Student: A phenylalanine sits in a loop of our target, a DUF1905 domain-containing protein from Actinomycetes. How does the minibinder meet it?

The target sequence is: MAGVRYEFQAELFRWAARRDLWVFARLPEEVSEEIRLQPHPPAGFGSVRVEVTLGGSRWSTSVFPESAEGAYVVAIKGTVRRREGVGVGDTVRLGVETVS

The starting binder is: SRRENYERALRYVRRIKRNAHRFSARERRRYVARLKVIYTIVSTQLFGIDEGDVDIVAVAESAGEEKGDFSLAELLEMIDEATAVLRRALRRA

Folding the sequences together gives this model.
Amino acid sequence: MAGVRYEFQAELFRWAARRDLWVFARLPEEVSEEIRLQPHPPAGFGSVRVEVTLGGSRWSTSVFPESAEGAYVVAIKGTVRRREGVGVGDTVRLGVETVS
Amino acid sequence: SRRENYERALRYVRRIKRNAHRFSARERRRYVARLKVIYTIVSTQLFGIDEGDVDIVAVAESAGEEKGDFSLAELLEMIDEATAVLRRALRRA
């Protein structure tokens, strides 16, 4: 089944108080709820497989819920951050497409 | 190295499993948060997002508490998920 694509702005933040190696974006609550309601293949910790776009970069990863009914978060890898010139504290435009 | 970090994380998860029966409700919230961190990091790296070597246990130990209440059964399920993803990562490392 083809996935659904969402676009939104999100601020990059450091997860778990490490240096910028683990930088995440939080999906808006509205987008998170829509994703949660779709059928997805089984995956650990409520994660959902996605394709992410940021500027000219596209990669596969998973989004993870911050809590059972909370917003999803997604990692923004360092190579993408360097290529796109973004970092912690920046607001970026992300595309997220669910896959099945 | 990446393999060494996965091996340390697996030993850490195994230690959590051995002690899980004795955890208080607060301890369960704390270790669920840590298991979530471990799962997130390892799963992200399995998708080819390589950010270099990550001290997974150190990052997990900086987690706070997960909101909510978790039964022992739910904690054990999460331990199994973290174990499975680490074993998968070690096969590829």

Tutor: That is target F45, which lies against the binder's second and fourth helices. The second helix also meets target W15, W22 and F64, so the site is rich in aromatic rings. All structures and binding effects here are computational predictions, not experimental measurements.

Student: What happens with V to W at binder position 54?

Tutor: That variant is expected to be a weaker binder, so the start remains the incumbent, our best design so far. V54 rests against target W22 from a loop, whereas the tryptophan version cannot be placed reliably. The double ring may be too bulky there.

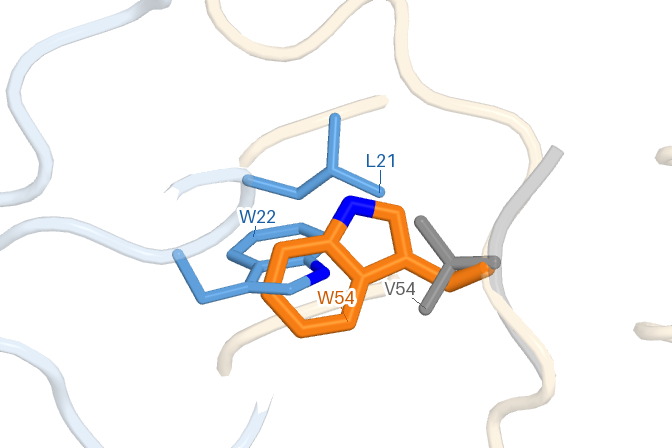
V to W at position 54, overlaid on the earlier pose near target L21 and W22, with the old side chain gray, the new one orange and target residues blue. The close-ups each come from a single predicted structure, whose polar contacts are dashed; only those that persist from model to model count as bonds in the text.

Student: And I to N at position 41?

Tutor: A weaker binder is expected, and isoleucine stays. In the second helix, I41 touches target W22; with asparagine, the binding arrangement becomes uncertain. A polar amide is probably a poorer partner for that ring.

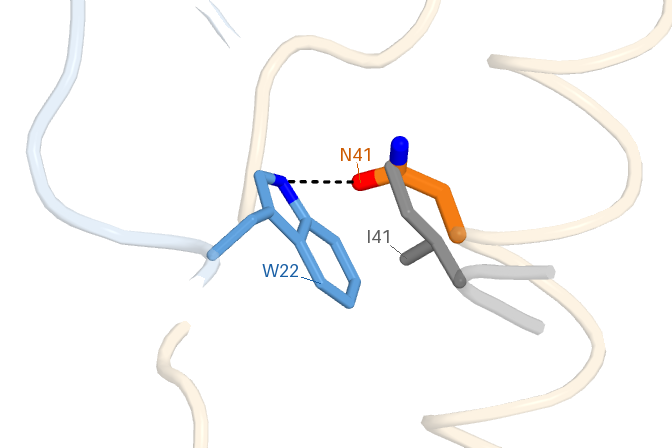
I to N at position 41, beside target W22.

Student: What about T to L at position 44?

Tutor: This is expected to be a stronger binder and becomes the incumbent. Leucine, also in the second helix, keeps threonine's contact with target W22 and adds target A75, although binder V37 loses target W15. A longer, nonpolar side chain seems to fill this hydrophobic patch better.

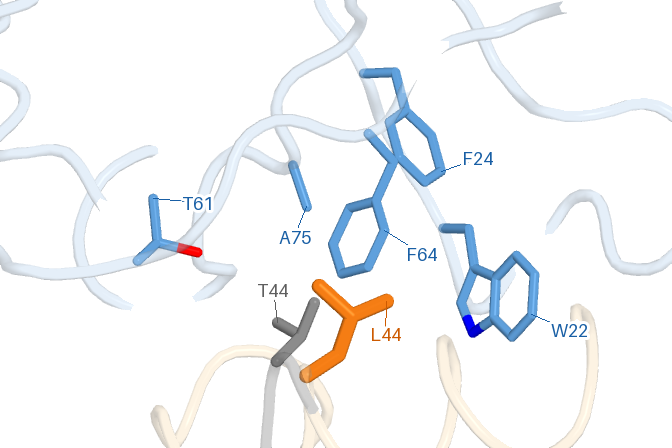
T to L at position 44, among target W22, F24, T61, F64 and A75.

Student: How does Y to K at position 39 fare?

Tutor: It is expected to be a far weaker binder, so tyrosine stays. Binder Y39 hydrogen-bonds to the backbone of target G44 and nestles against G44, F45 and F64. The lysine variant has no dependable placement, plausibly because lysine cannot supply both a broad ring and a hydrogen bond.

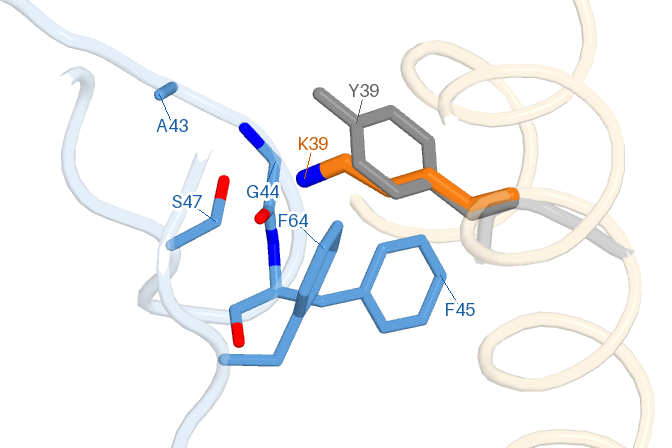
Y to K at position 39, overlaid on the earlier pose near target A43, G44, F45, S47 and F64.

Student: And F to Y at position 70?

Tutor: Binding is expected to be about the same, and the swap is not kept. Neither ring makes lasting contact with the target from this binder loop, so the added hydroxyl presumably has little to act on.

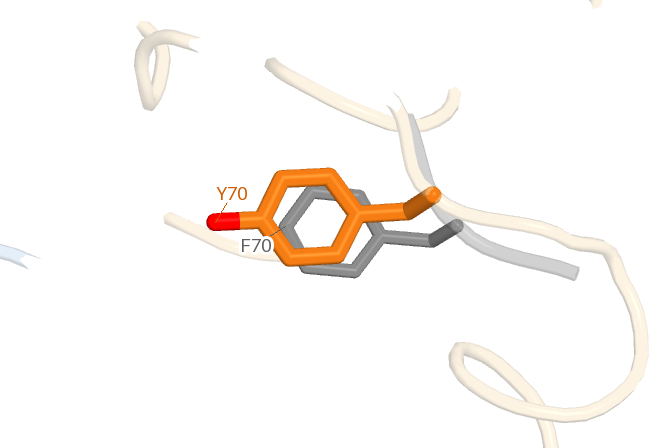
F to Y at position 70, with no target residue close enough to draw.

Student: What does L to F at position 44 do?

Tutor: The expectation is a weaker binder, so L44 remains. Phenylalanine retains target W22 and A75 and also reaches F24 and F64, so the contacts alone do not explain the result. Perhaps the rigid ring fits less comfortably; touching more residues need not mean fitting better.

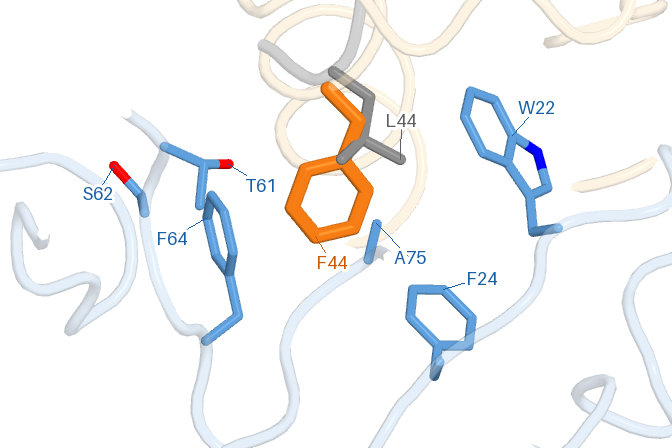
L to F at position 44, among target W22, F24, T61, S62, F64 and A75.

Student: What about K to V at position 36?

Tutor: This variant is expected to be a much weaker binder and is set aside. From the second helix, K36 lies along target F45 and hydrogen-bonds to the backbone of target P65. Valine's short side chain cannot donate that bond, which may be why no convincing complex emerges.

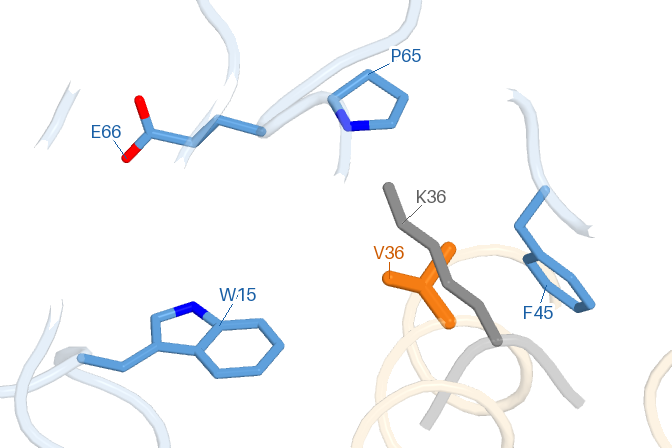
K to V at position 36, near target W15, F45, P65 and E66.

Student: And L to S at position 35?

Tutor: Expect a weaker binder; leucine stays. Binder L35 presses against target F45, while serine only grazes it. Binder V37 regains target W15, but that apparently cannot make up for the lost nonpolar cover on F45.

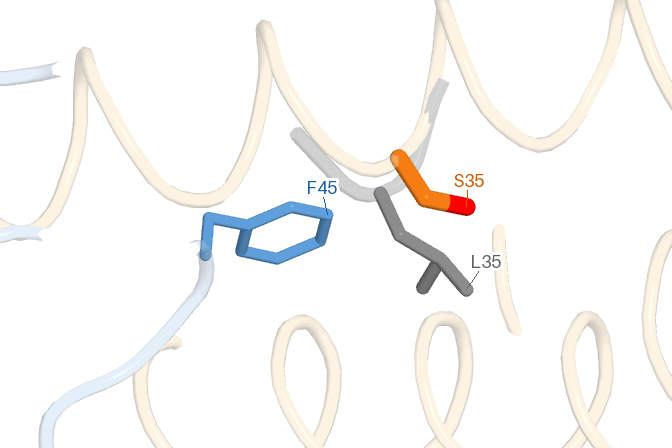
L to S at position 35, beside target F45.

Student: How about K to R at position 36?

Tutor: It is expected to be a stronger binder and takes over as incumbent. Arginine still lies against target F45, but bonds to the backbone of F45 instead of P65, and touches target S67. Elsewhere, binder V37 and I41 gain target W15, and binder L44 gains target F24. Arginine's long reach and several hydrogen-bond donors may help seat the whole helix.

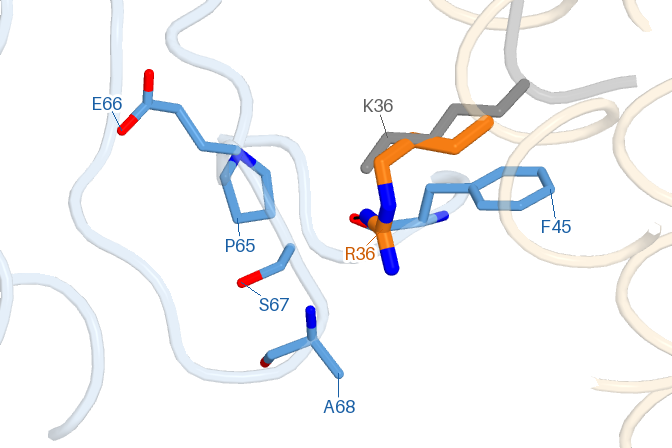
K to R at position 36, near target F45, P65, E66, S67 and A68.

Student: What follows from D to I at position 50?

Tutor: A stronger binder is expected, and the swap is carried forward. Aspartate has no steady partner on the target, whereas isoleucine reaches target W22 from this loop. The backbone of binder E51 gains a hydrogen bond to W22, and binder I49 meets target T61. These gains appear to outweigh binder L44 losing W22 and binder F47 losing target R49 and S62.

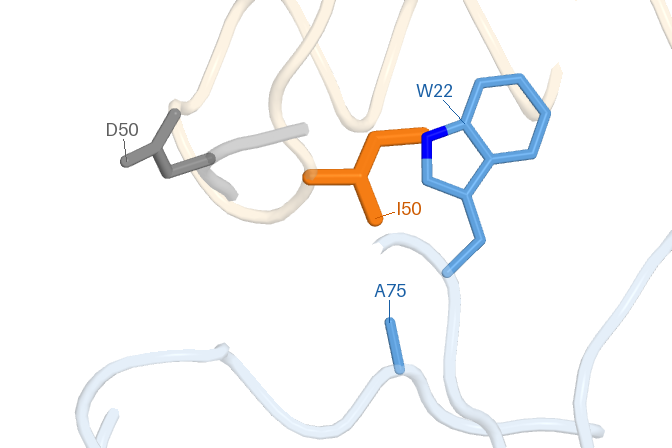
D to I at position 50, near target W22 and A75.

Student: And R to Y at position 36?

Tutor: That is expected to be a far weaker binder, so arginine stays. R36 holds target F45 and S67, while the tyrosine variant finds no trustworthy position on the target. Tyrosine can donate a hydrogen bond, but its stiff ring probably cannot aim it at the same backbone.

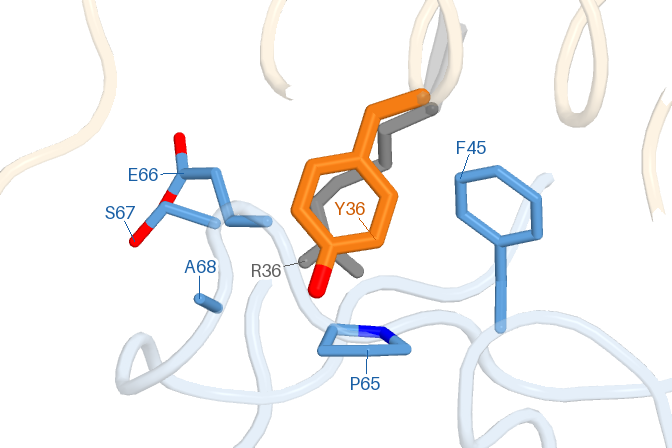
R to Y at position 36, near target F45, P65, E66, S67 and A68.

Student: What about M to K at position 78?

Tutor: Predicted binding is essentially unchanged, and the incumbent keeps methionine. Both side chains touch target F45 from the fourth helix, suggesting that lysine's hydrocarbon stem can stand in for methionine.

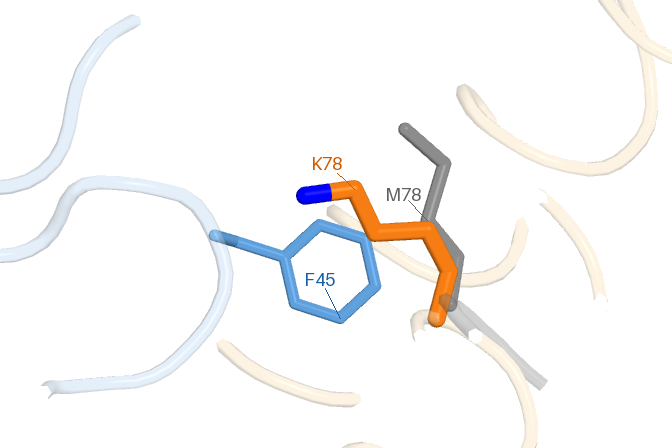
M to K at position 78, beside target F45.

Student: How does I to V at position 49 do?

Tutor: It is expected to be a weaker binder and is dropped. Binder I49, in a loop, touches target T61, A75 and K77. Valine, one carbon smaller, loses T61. Binder F47 picks up target T61 and S62, seemingly without compensating.

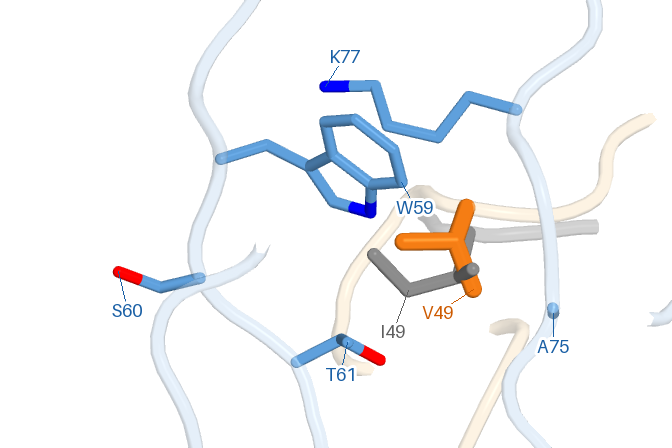
I to V at position 49, near target W59, S60, T61, A75 and K77.

Student: And G to R at position 68?

Tutor: This variant is expected to be a stronger binder, making it the new incumbent. Glycine offers no lasting contact from this binder loop, while arginine reaches target A68. Alanine is uncharged, so added packing or a less floppy loop may be responsible.

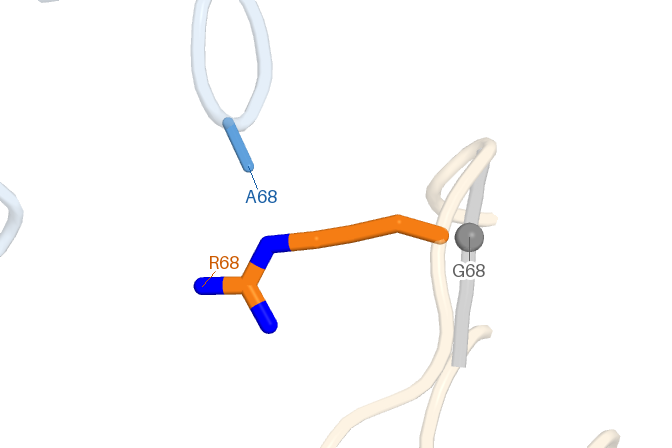
G to R at position 68, beside target A68.

Student: What does R to V at position 36 do in this incumbent?

Tutor: A far weaker binder is expected, and R36 is retained. Valine touches target F45, P65, S67 and A68 but lacks arginine's bond to the F45 backbone. Binder Y39 also loses its bond to target G44, binder L35 loses F45, and binder V37 loses target W15. Binder T40 gains W15 and a bond to the P65 backbone, and binder F47 gains target F64, but this looks like a poor trade.

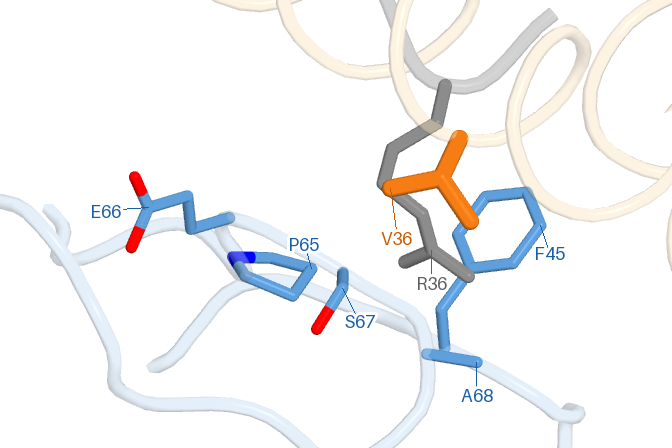
R to V at position 36, near target F45, P65, E66, S67 and A68.

Student: And R to I at position 36?

Tutor: It too is expected to be a much weaker binder, leaving the incumbent in place. Isoleucine touches target F45, S67 and A68, binder E66 gains target A68, and binder R68 forms a salt bridge with target E69. Yet the bond to the F45 backbone is gone, which suggests that packing cannot replace it.

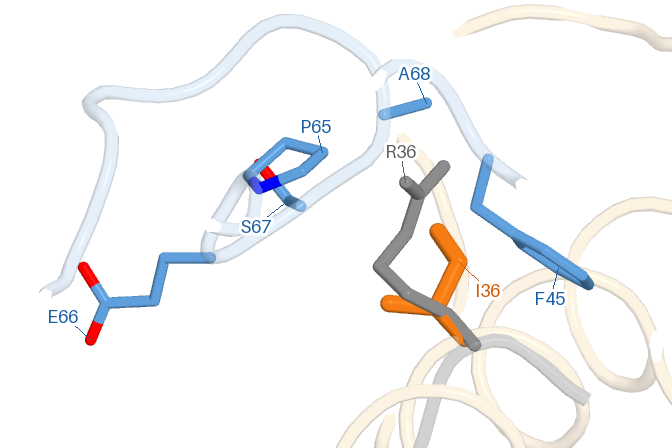
R to I at position 36, near target F45, P65, E66, S67 and A68.

Student: Which design comes out best overall?

Tutor: The one combining K to R at position 36, T to L at position 44, D to I at position 50 and G to R at position 68. It is expected to be a far stronger binder than the start, and its interface is predicted with confidence.

Its sequence is: SRRENYERALRYVRRIKRNAHRFSARERRRYVARLRVIYTIVSLQLFGIIEGDVDIVAVAESAGEEKRDFSLAELLEMIDEATAVLRRALRRA

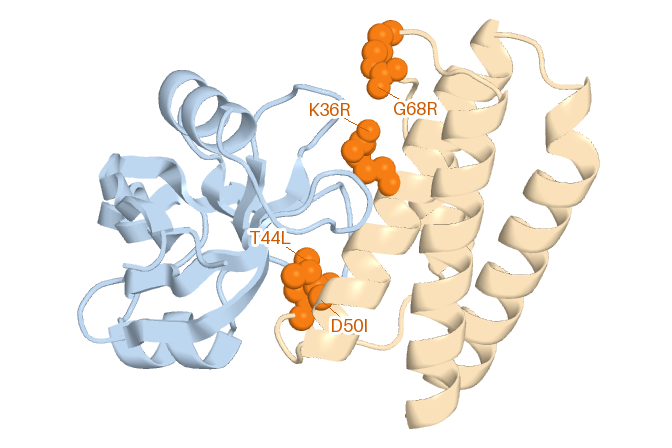
The whole final complex, with the target pale blue, the binder pale orange and side chains that differ from the start as orange spheres.

Student: So what does this target want from a binder?

Tutor: The predictions favor a helix that covers the target's aromatic rings and hydrogen-bonds to the backbone at target G44 and F45. On the binder, that means tyrosine at 39 and a long, flexible, positively charged donor at 36, with arginine ahead of lysine. Around them, medium-sized nonpolar side chains do best: leucine at 35 and 44, isoleucine at 41, 49 and 50, and valine at 54. Arginine is preferred to glycine at 68, while 70 and 78 tolerate the swaps tried.

They argue most strongly against valine, isoleucine or tyrosine at 36 and lysine at 39. They also disfavor small polar or acidic residues at 35, 41, 44 and 50, bulky rings at 44 and 54, and trimming the isoleucine at 49.